Designing a minibinder for a pyridoxamine 5'-phosphate oxidase domain protein

The target, a pyridoxamine 5'-phosphate oxidase N-terminal domain-containing protein: MDKLLAFLESQRLLVIASADNEPWIANVFYGIDANFKLYFISNQETKHSQQILESPMIAFSVAWYNPSNHKDRKAVQGKGLCRIAKNNEEIETGIRLHNTNFPEFADRITVEWAKNASNLSKVWVVEPTYMKFWNDGLYGDDETKEFIFDK

The starting binder, 71 residues long: MTRNERLLAEGKTYEEIYDIYFDEHEGFLNNQDEPPIDPEEVAQLQADAREILAMAREDYEARGEPFSLNH

Predicted starting complex, target first:
């Protein structure tokens, strides 16, 4: 758990796979909290956002590649339920985590900005149900550890 | 000549330059139908934004004014 969280905290790019009647892929900037909830900001009119509103089950991937040693892999593949933040606490957390990664824009990316009714950009939350963690440094070649999360 | 130096030489204010970078950041957040996000472009945008904030802060402090780019 601690190694999984540390890896996910070290990365900034999340690949999400969404679907309604066809599959789609989007790259989003994310943050993660101590309960493994993933937070990202996306405009609700994007294709992935519209698909998620229709069908909230997503798959996701976070990967790190060492170009100096191809046998040193760290990656997560997982699935979960994705939705718009449902309360102020989740909005505040998503904004804080975003601004930790992008402090240069913290004066504009605020809770007030996120709550503005005319703003199409929303804080989204992924509640994971499953993660498979690849870490060659911890587990050796081609071994993984699986994590199950409560719904 | 850095991107910030060019934009300042064009007569843009600190606030106008920061607005450009914020619009680009929002573009990255909403990048669905564009080429994959380039980490080097993201890092460069962060560096340019950090630099213009530092330049603005130094200038405001030299004038004895409170620092803010959000008006």
């Amino acid at each position: 758990m601690d190694k999984l969280l540390a890896f996910l905290e070290s990365q900034r790019l999340l690949v999400i796979a969404s679907a309604d009647n066809e599959p789609w892929i989007a790259n989003v900037f994310y943050g993660i909290d101590a309960n493994f909830k993933l937070y990202f900001i996306s405009n609700q009119e994007t294709k992935h956002s519209q698909q998620i509103l229709e069908s909230p089950m997503i798959a996701f991937s976070v990967a790190w590649y060492n170009p100096s040693n191809h046998k040193d892999r760290k990656a997560v593949q997982g699935k979960g339920l994705c939705r718009i933040a449902k309360n102020n606490e989740e909005i505040e957390t998503g904004i804080r985590l975003h601004n930790t990664n992008f402090p240069e824009f913290a004066d504009r990316i605020t809770v007030e900005w996120a709550k503005n009714a005319s703003n199409l950009s929303k804080v989204w939350v992924v509640e994971p149900t499953y993660m498979k963690f690849w870490n060659d440094g911890l587990y050796g070649d081609d071994e993984t550890k699986e994590f199950i999360f409560d719904k | 000549m850095t991107r910030n130096e060019r934009l300042l030489a064009e007569g843009k204010t600190y606030e106008e330059i920061y607005d450009i970078y914020f619009d680009e950041h929002e573009g990255f957040l909403n990048n669905q139908d564009e080429p994959p996000i380039d980490p080097e472009e993201v890092a460069q945008l962060q560096a340019d934004a950090r630099e213009i904030l530092a330049m603005a802060r130094e200038d405001y402090e030299a004038r004895g004014e409170p620092f803010s780019l959000n008006h």

The site centers on a target loop carrying Phe102, Glu104 and Phe105, flanked by His98 and Arg108. The binder's second and third helices lie against this patch, while the loop between them reaches toward target Asn27, Phe29 and Lys47. Every structure and outcome here comes from computer modelling, with no experimental check.

Each trial alters the binder and is compared with the working design, the best version so far.

What happens on changing histidine 25 to tyrosine? In the second helix, the histidine hydrogen-bonds to target His98 and rests against Phe102 and Phe105.

Prediction: binding is essentially unchanged, so histidine stays. Tyrosine keeps all those contacts, which suggests room for a larger aromatic ring.

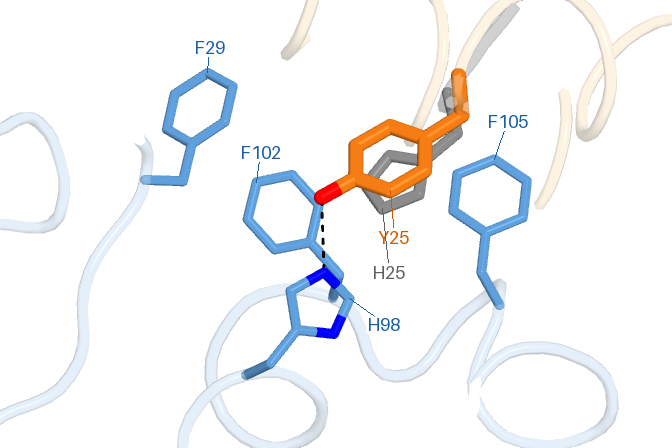
Histidine 25 to tyrosine near target His98, Phe102 and Phe105, with the old side chain gray, the new one orange and target residues blue. In every panel, a dashed line is a polar contact in that particular model; the text goes by what most predictions agree on, which may be fewer bonds.

What about asparagine 30 to aspartate? Farther along that helix, the asparagine hydrogen-bonds to the backbone of target Asn43.

Prediction: binding is greatly reduced, and no reliable pose emerges. Aspartate has a similar shape but is charged and cannot donate a hydrogen bond, which may be the problem.

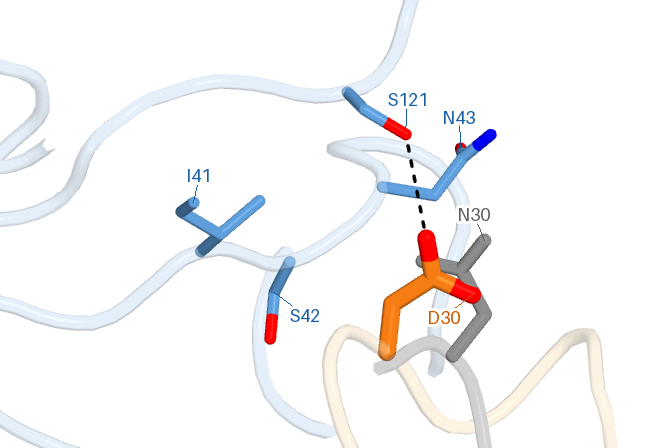
Asparagine 30 to aspartate beside target Ser42 and Asn43.

How does glutamine 46 to aspartate fare? From the third helix, the glutamine hydrogen-bonds to target Arg12, Glu104 and the Asn101 backbone, and touches Phe102.

Prediction: a large reduction in binding. The shorter aspartate loses those bonds and sits near target Glu104, where the negative charges probably repel.

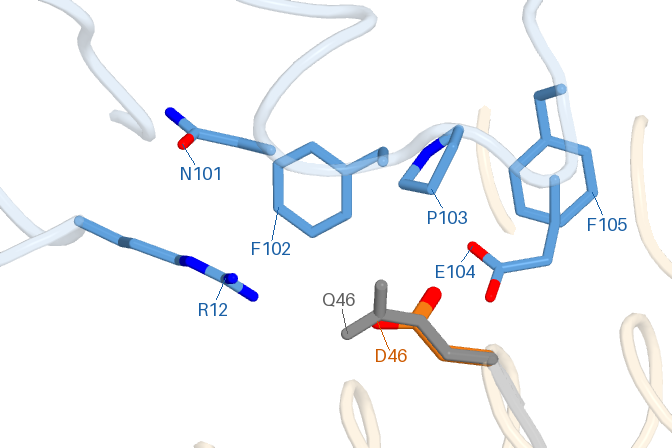
Glutamine 46 to aspartate among target Arg12, Asn101, Phe102 and Glu104.

What follows from alanine 49 to glutamine? A helical turn away, the alanine nestles against target Glu104 and Phe105.

Prediction: binding is reduced. Glutamine gains a hydrogen bond to the target's Glu104 backbone, but binder Tyr18 loses its own, and binder Leu53 parts from Glu104. The extra bulk seems to displace useful neighbors.

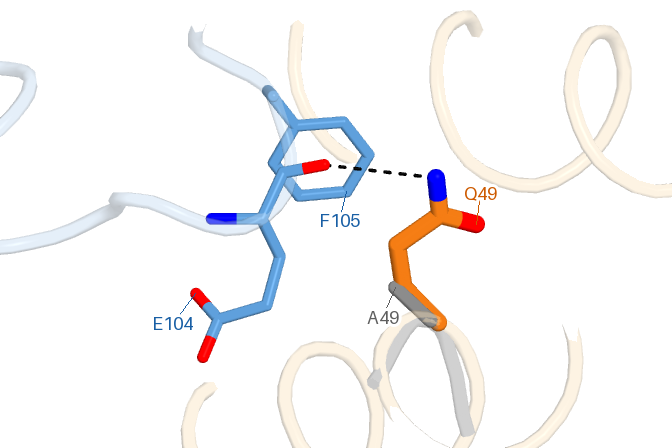
Alanine 49 to glutamine beside target Glu104 and Phe105.

And leucine 53 to phenylalanine? This third-helix leucine leans on target Glu104.

Prediction: binding is sharply reduced. The ring only grazes target Asp107, and binder Leu45 loses touch with target Phe105. A rigid aromatic group may fit this spot poorly.

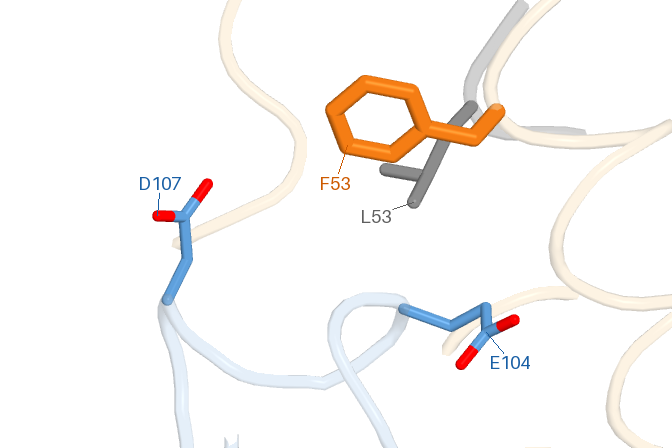
Leucine 53 to phenylalanine near target Glu104 and Asp107.

What if tyrosine 18 to histidine, phenylalanine 22 to methionine and histidine 25 to arginine come together? All the original rings contact target Phe105 from the second helix, and Tyr18 and Phe22 also meet target Arg108.

Prediction: binding is greatly reduced, with no dependable pose. Disrupting the aromatic cover over target Phe105 is a plausible cause, though no single substitution can be blamed.

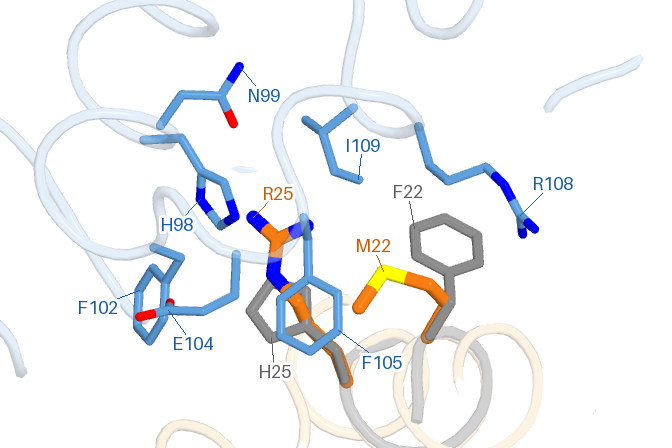
Histidine 25 to arginine and phenylalanine 22 to methionine, laid onto the working design's pose near target His98, Phe105 and Arg108.

How about alanine 49 to leucine? The alanine's methyl group sits against target Glu104 and Phe105.

Prediction: the reduction in binding is large, and the model cannot place the binder with confidence. Since polar glutamine and nonpolar leucine both lose ground, lack of space is the likely explanation.

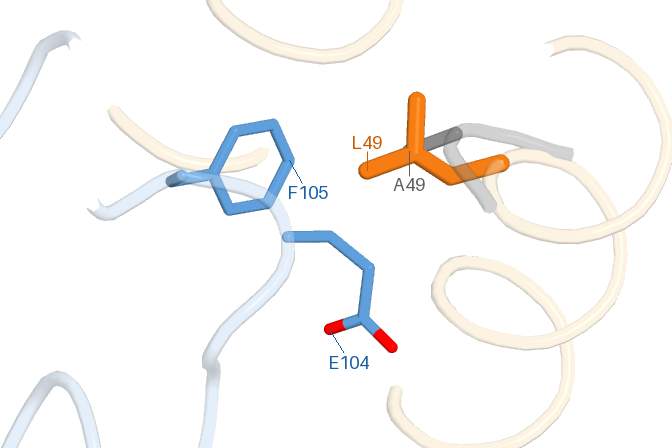
Alanine 49 to leucine beside target Glu104 and Phe105.

What comes of leucine 29 to methionine, aspartate 33 to proline and arginine 50 to tyrosine? Second-helix Leu29 touches target His98, Asp33 in the loop brushes target Trp24, and third-helix Arg50 forms a salt bridge with target Glu104.

Prediction: binding is strongly reduced. Methionine adds contacts with target Ile41, Ser42 and Ile109, but proline finds no stable partner, and tyrosine touches Glu104 without pairing its charge. The lost salt bridge is one suspect among several.

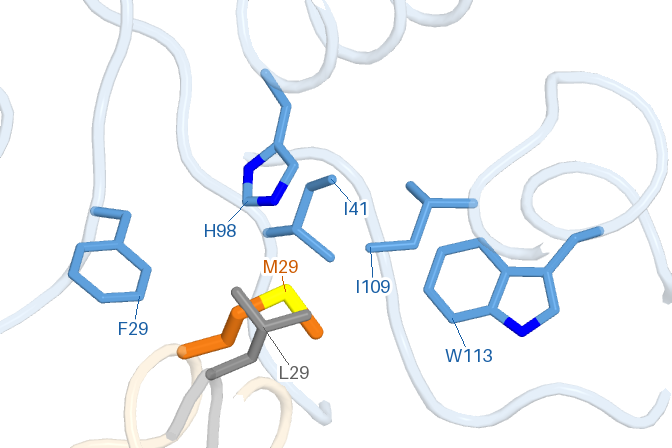
Leucine 29 to methionine near target Ile41, His98 and Ile109.

What do lysine 12 to tyrosine, histidine 25 to phenylalanine and glutamate 26 to methionine do together? Lys12, in a loop, has no lasting target contact. His25 hydrogen-bonds to target His98, and neighboring Glu26 skims target Trp113.

Prediction: binding is improved, and this becomes the working design. Phe25 gives up the hydrogen bond but lies against target His98, Phe102 and Phe105, while Met26 settles onto target Trp113. Binder Tyr12 still makes no stable contact. Nonpolar side chains probably suit this aromatic surface, though the credit belongs to the set.

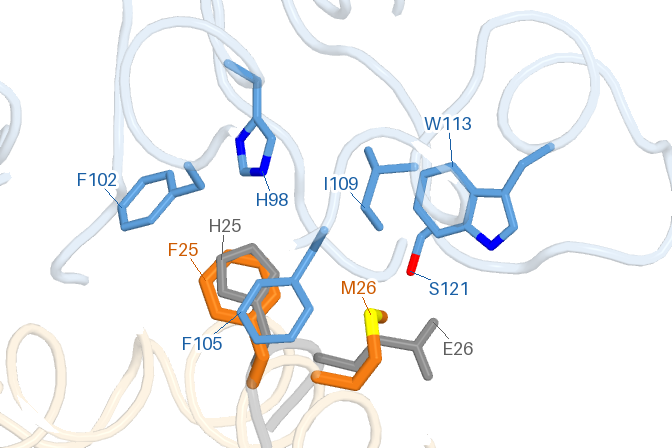
Histidine 25 to phenylalanine and glutamate 26 to methionine near target His98, Phe102, Phe105 and Trp113.

What about glutamine 32 to serine, glutamate 34 to glutamine and valine 42 to tryptophan? In the binder loop, Gln32 now hydrogen-bonds to target Asn27, Ile41 and Ser42, and Glu34 grazes Asn27. Third-helix Val42 rests on target Phe29.

Prediction: binding is much reduced. Serine retains only target Asn27, Gln34 makes a backbone hydrogen bond there, and tryptophan contacts target Phe102 instead of Phe29. Binder Gln46 also loses its bonds to target Arg12 and Asn101. Shortening the loop's anchor and crowding the helix could both contribute.

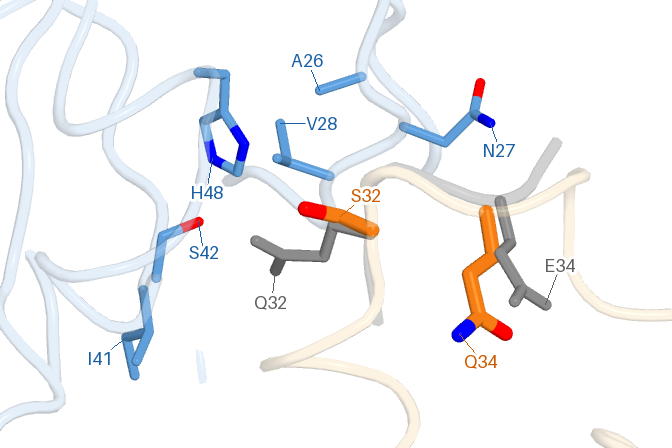
Glutamine 32 to serine and glutamate 34 to glutamine near target Asn27, Ile41 and Ser42.

How do phenylalanine 22 to glutamate, leucine 29 to serine and leucine 53 to tyrosine fare? Phe22 lies against target Phe105, Arg108 and Ile109. Leu29 lightly touches target Phe29, Ile41 and His98, and Leu53 meets target Glu104.

Prediction: a large reduction in binding, with a shifted pose. Glu22 pairs with target Arg108 but approaches the like-charged Asp107. Ser29 hydrogen-bonds to target His98, Tyr53 has no steady partner, and binder Tyr18 and Tyr21 leave target Phe105. The new polar bonds apparently cannot replace the lost packing.

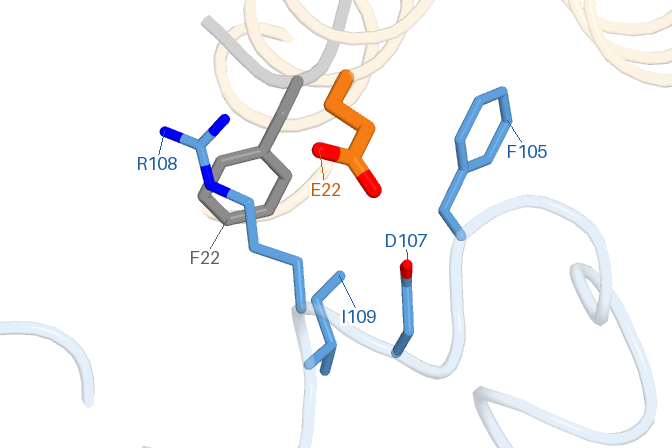
Phenylalanine 22 to glutamate among target Phe105, Asp107, Arg108 and Ile109.

And phenylalanine 22 to tyrosine alone? The original ring spans target Phe105, Arg108 and Ile109.

Prediction: binding is about the same, and phenylalanine stays. Tyrosine preserves those contacts, so the ring seems to do the work, with little added by the hydroxyl.

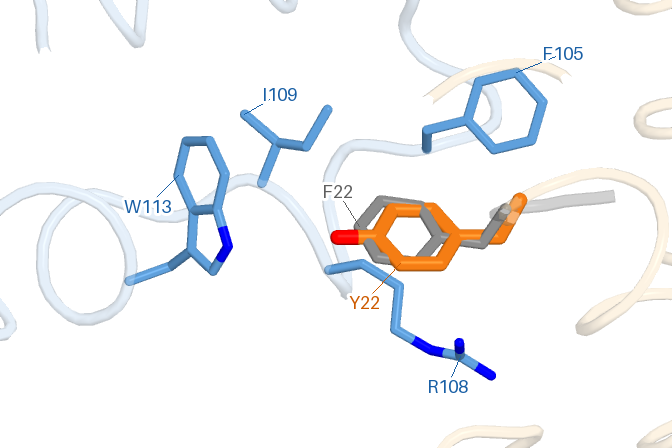
Phenylalanine 22 to tyrosine beside target Phe105, Arg108 and Ile109.

What happens with alanine 49 to valine? The alanine still touches target Glu104 and Phe105.

Prediction: binding is reduced. Valine keeps both contacts, but binder Leu53 again separates from target Glu104. Even modest extra bulk appears unwelcome, and valine also favors helices less than alanine does.

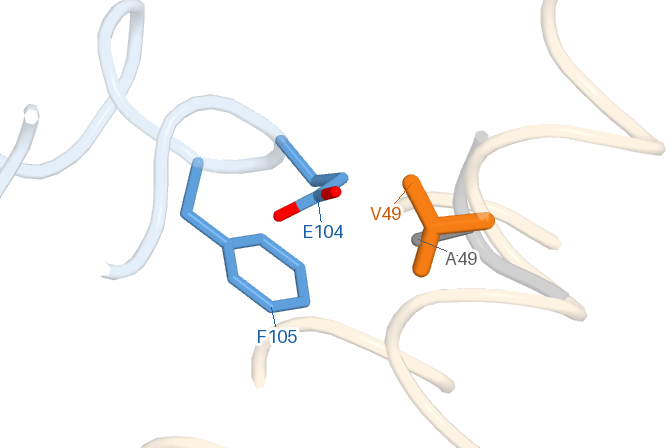
Alanine 49 to valine beside target Glu104 and Phe105.

What about proline 35 to aspartate? This loop proline only brushes target Asn27.

Prediction: binding is improved, and the substitution joins the working design. The aspartate has no lasting target contact. Nearby, binder Asp33 trades its hydrogen bond with target Trp24 for a backbone one and gains contact with Ala26, while binder Asn30 gains a hydrogen bond to target Asn43. Removing the rigid proline may let the loop settle better.

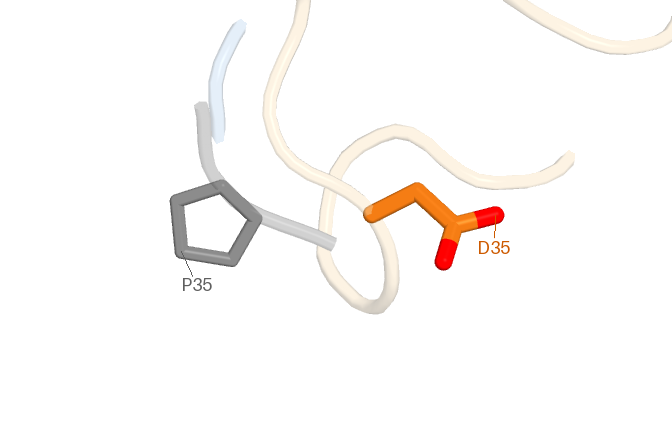
Proline 35 to aspartate, with the earlier binder laid onto the variant's pose and no target residue near enough to draw.

What follows from methionine 26 to glutamine, valine 42 to isoleucine and glutamine 46 to valine? Met26 rests on target Trp113, Val42 on target Phe29, and Gln46 bonds to target Arg12, Asn101 and Glu104.

Prediction: binding is heavily reduced. Gln26 hardly reaches target Trp113, Ile42 keeps target Phe29, and Val46 touches target Phe102 and Glu104 without hydrogen bonding. Losing the Gln46 bonds is a likely factor, as with aspartate, but is not isolated here.

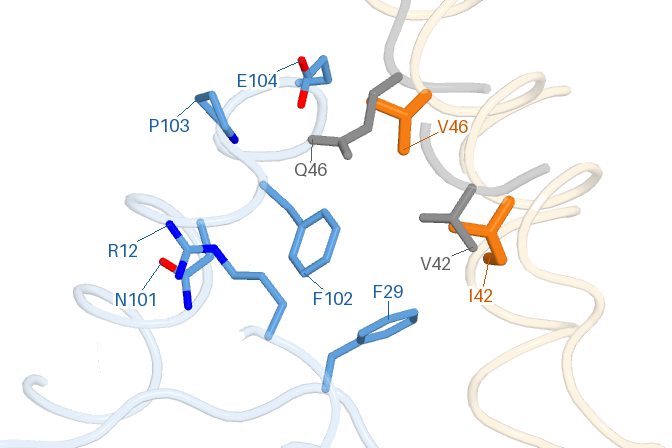
Glutamine 46 to valine and valine 42 to isoleucine near target Arg12, Phe29, Phe102 and Glu104.

How does isoleucine 37 to leucine fare? From the binder loop, the isoleucine contacts target Leu13, Asn27 and Phe29.

Prediction: binding is effectively unchanged, so isoleucine remains. Leucine meets the same residues, suggesting that either nonpolar shape fits.

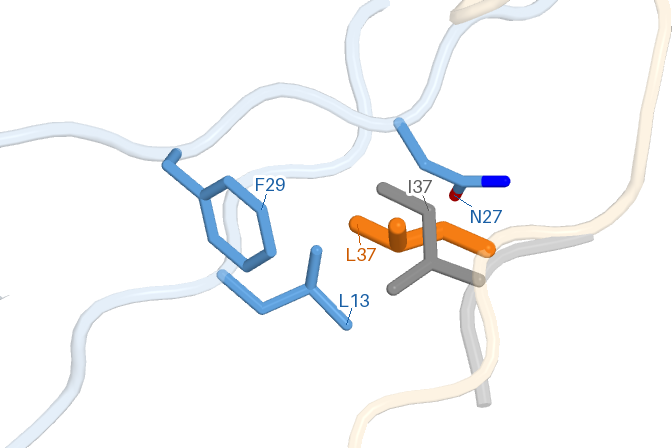
Isoleucine 37 to leucine near target Leu13, Asn27 and Phe29.

The best design overall carries lysine 12 to tyrosine, histidine 25 to phenylalanine, glutamate 26 to methionine and proline 35 to aspartate. Its predicted binding is greatly improved over the start, and its interface is modelled with confidence.

The final sequence: MTRNERLLAEGYTYEEIYDIYFDEFMGFLNNQDEDPIDPEEVAQLQADAREILAMAREDYEARGEPFSLNH

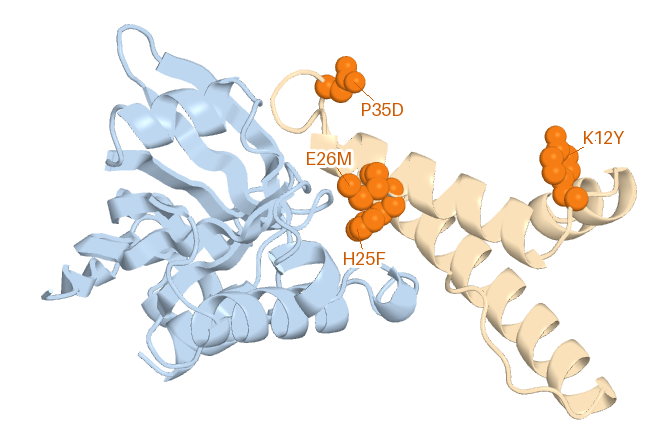
The final complex, with the target pale blue, the binder pale orange and side chains that differ from the start as orange spheres.

Against this target, the predictions favor an aromatic cover over Phe105, supplied by binder Tyr18, Tyr21, Phe22 and Phe25, with tyrosine also tolerated at 22. Binder Met26 beside target Trp113 fits that nonpolar pattern. Around target Glu104, they favor glutamine at binder position 46, a small alanine at 49 and leucine at 53, with Arg50 providing a salt bridge.

Toward the connecting loop, the favored binder keeps Asn30 for hydrogen bonding, Gln32 and Asp33 as polar anchors, aspartate instead of proline at 35, and isoleucine or leucine at 37. The predictions argue against aspartate at 30 or 46, enlarging 49, an aromatic ring at 53, and trading established packing for new polar contacts.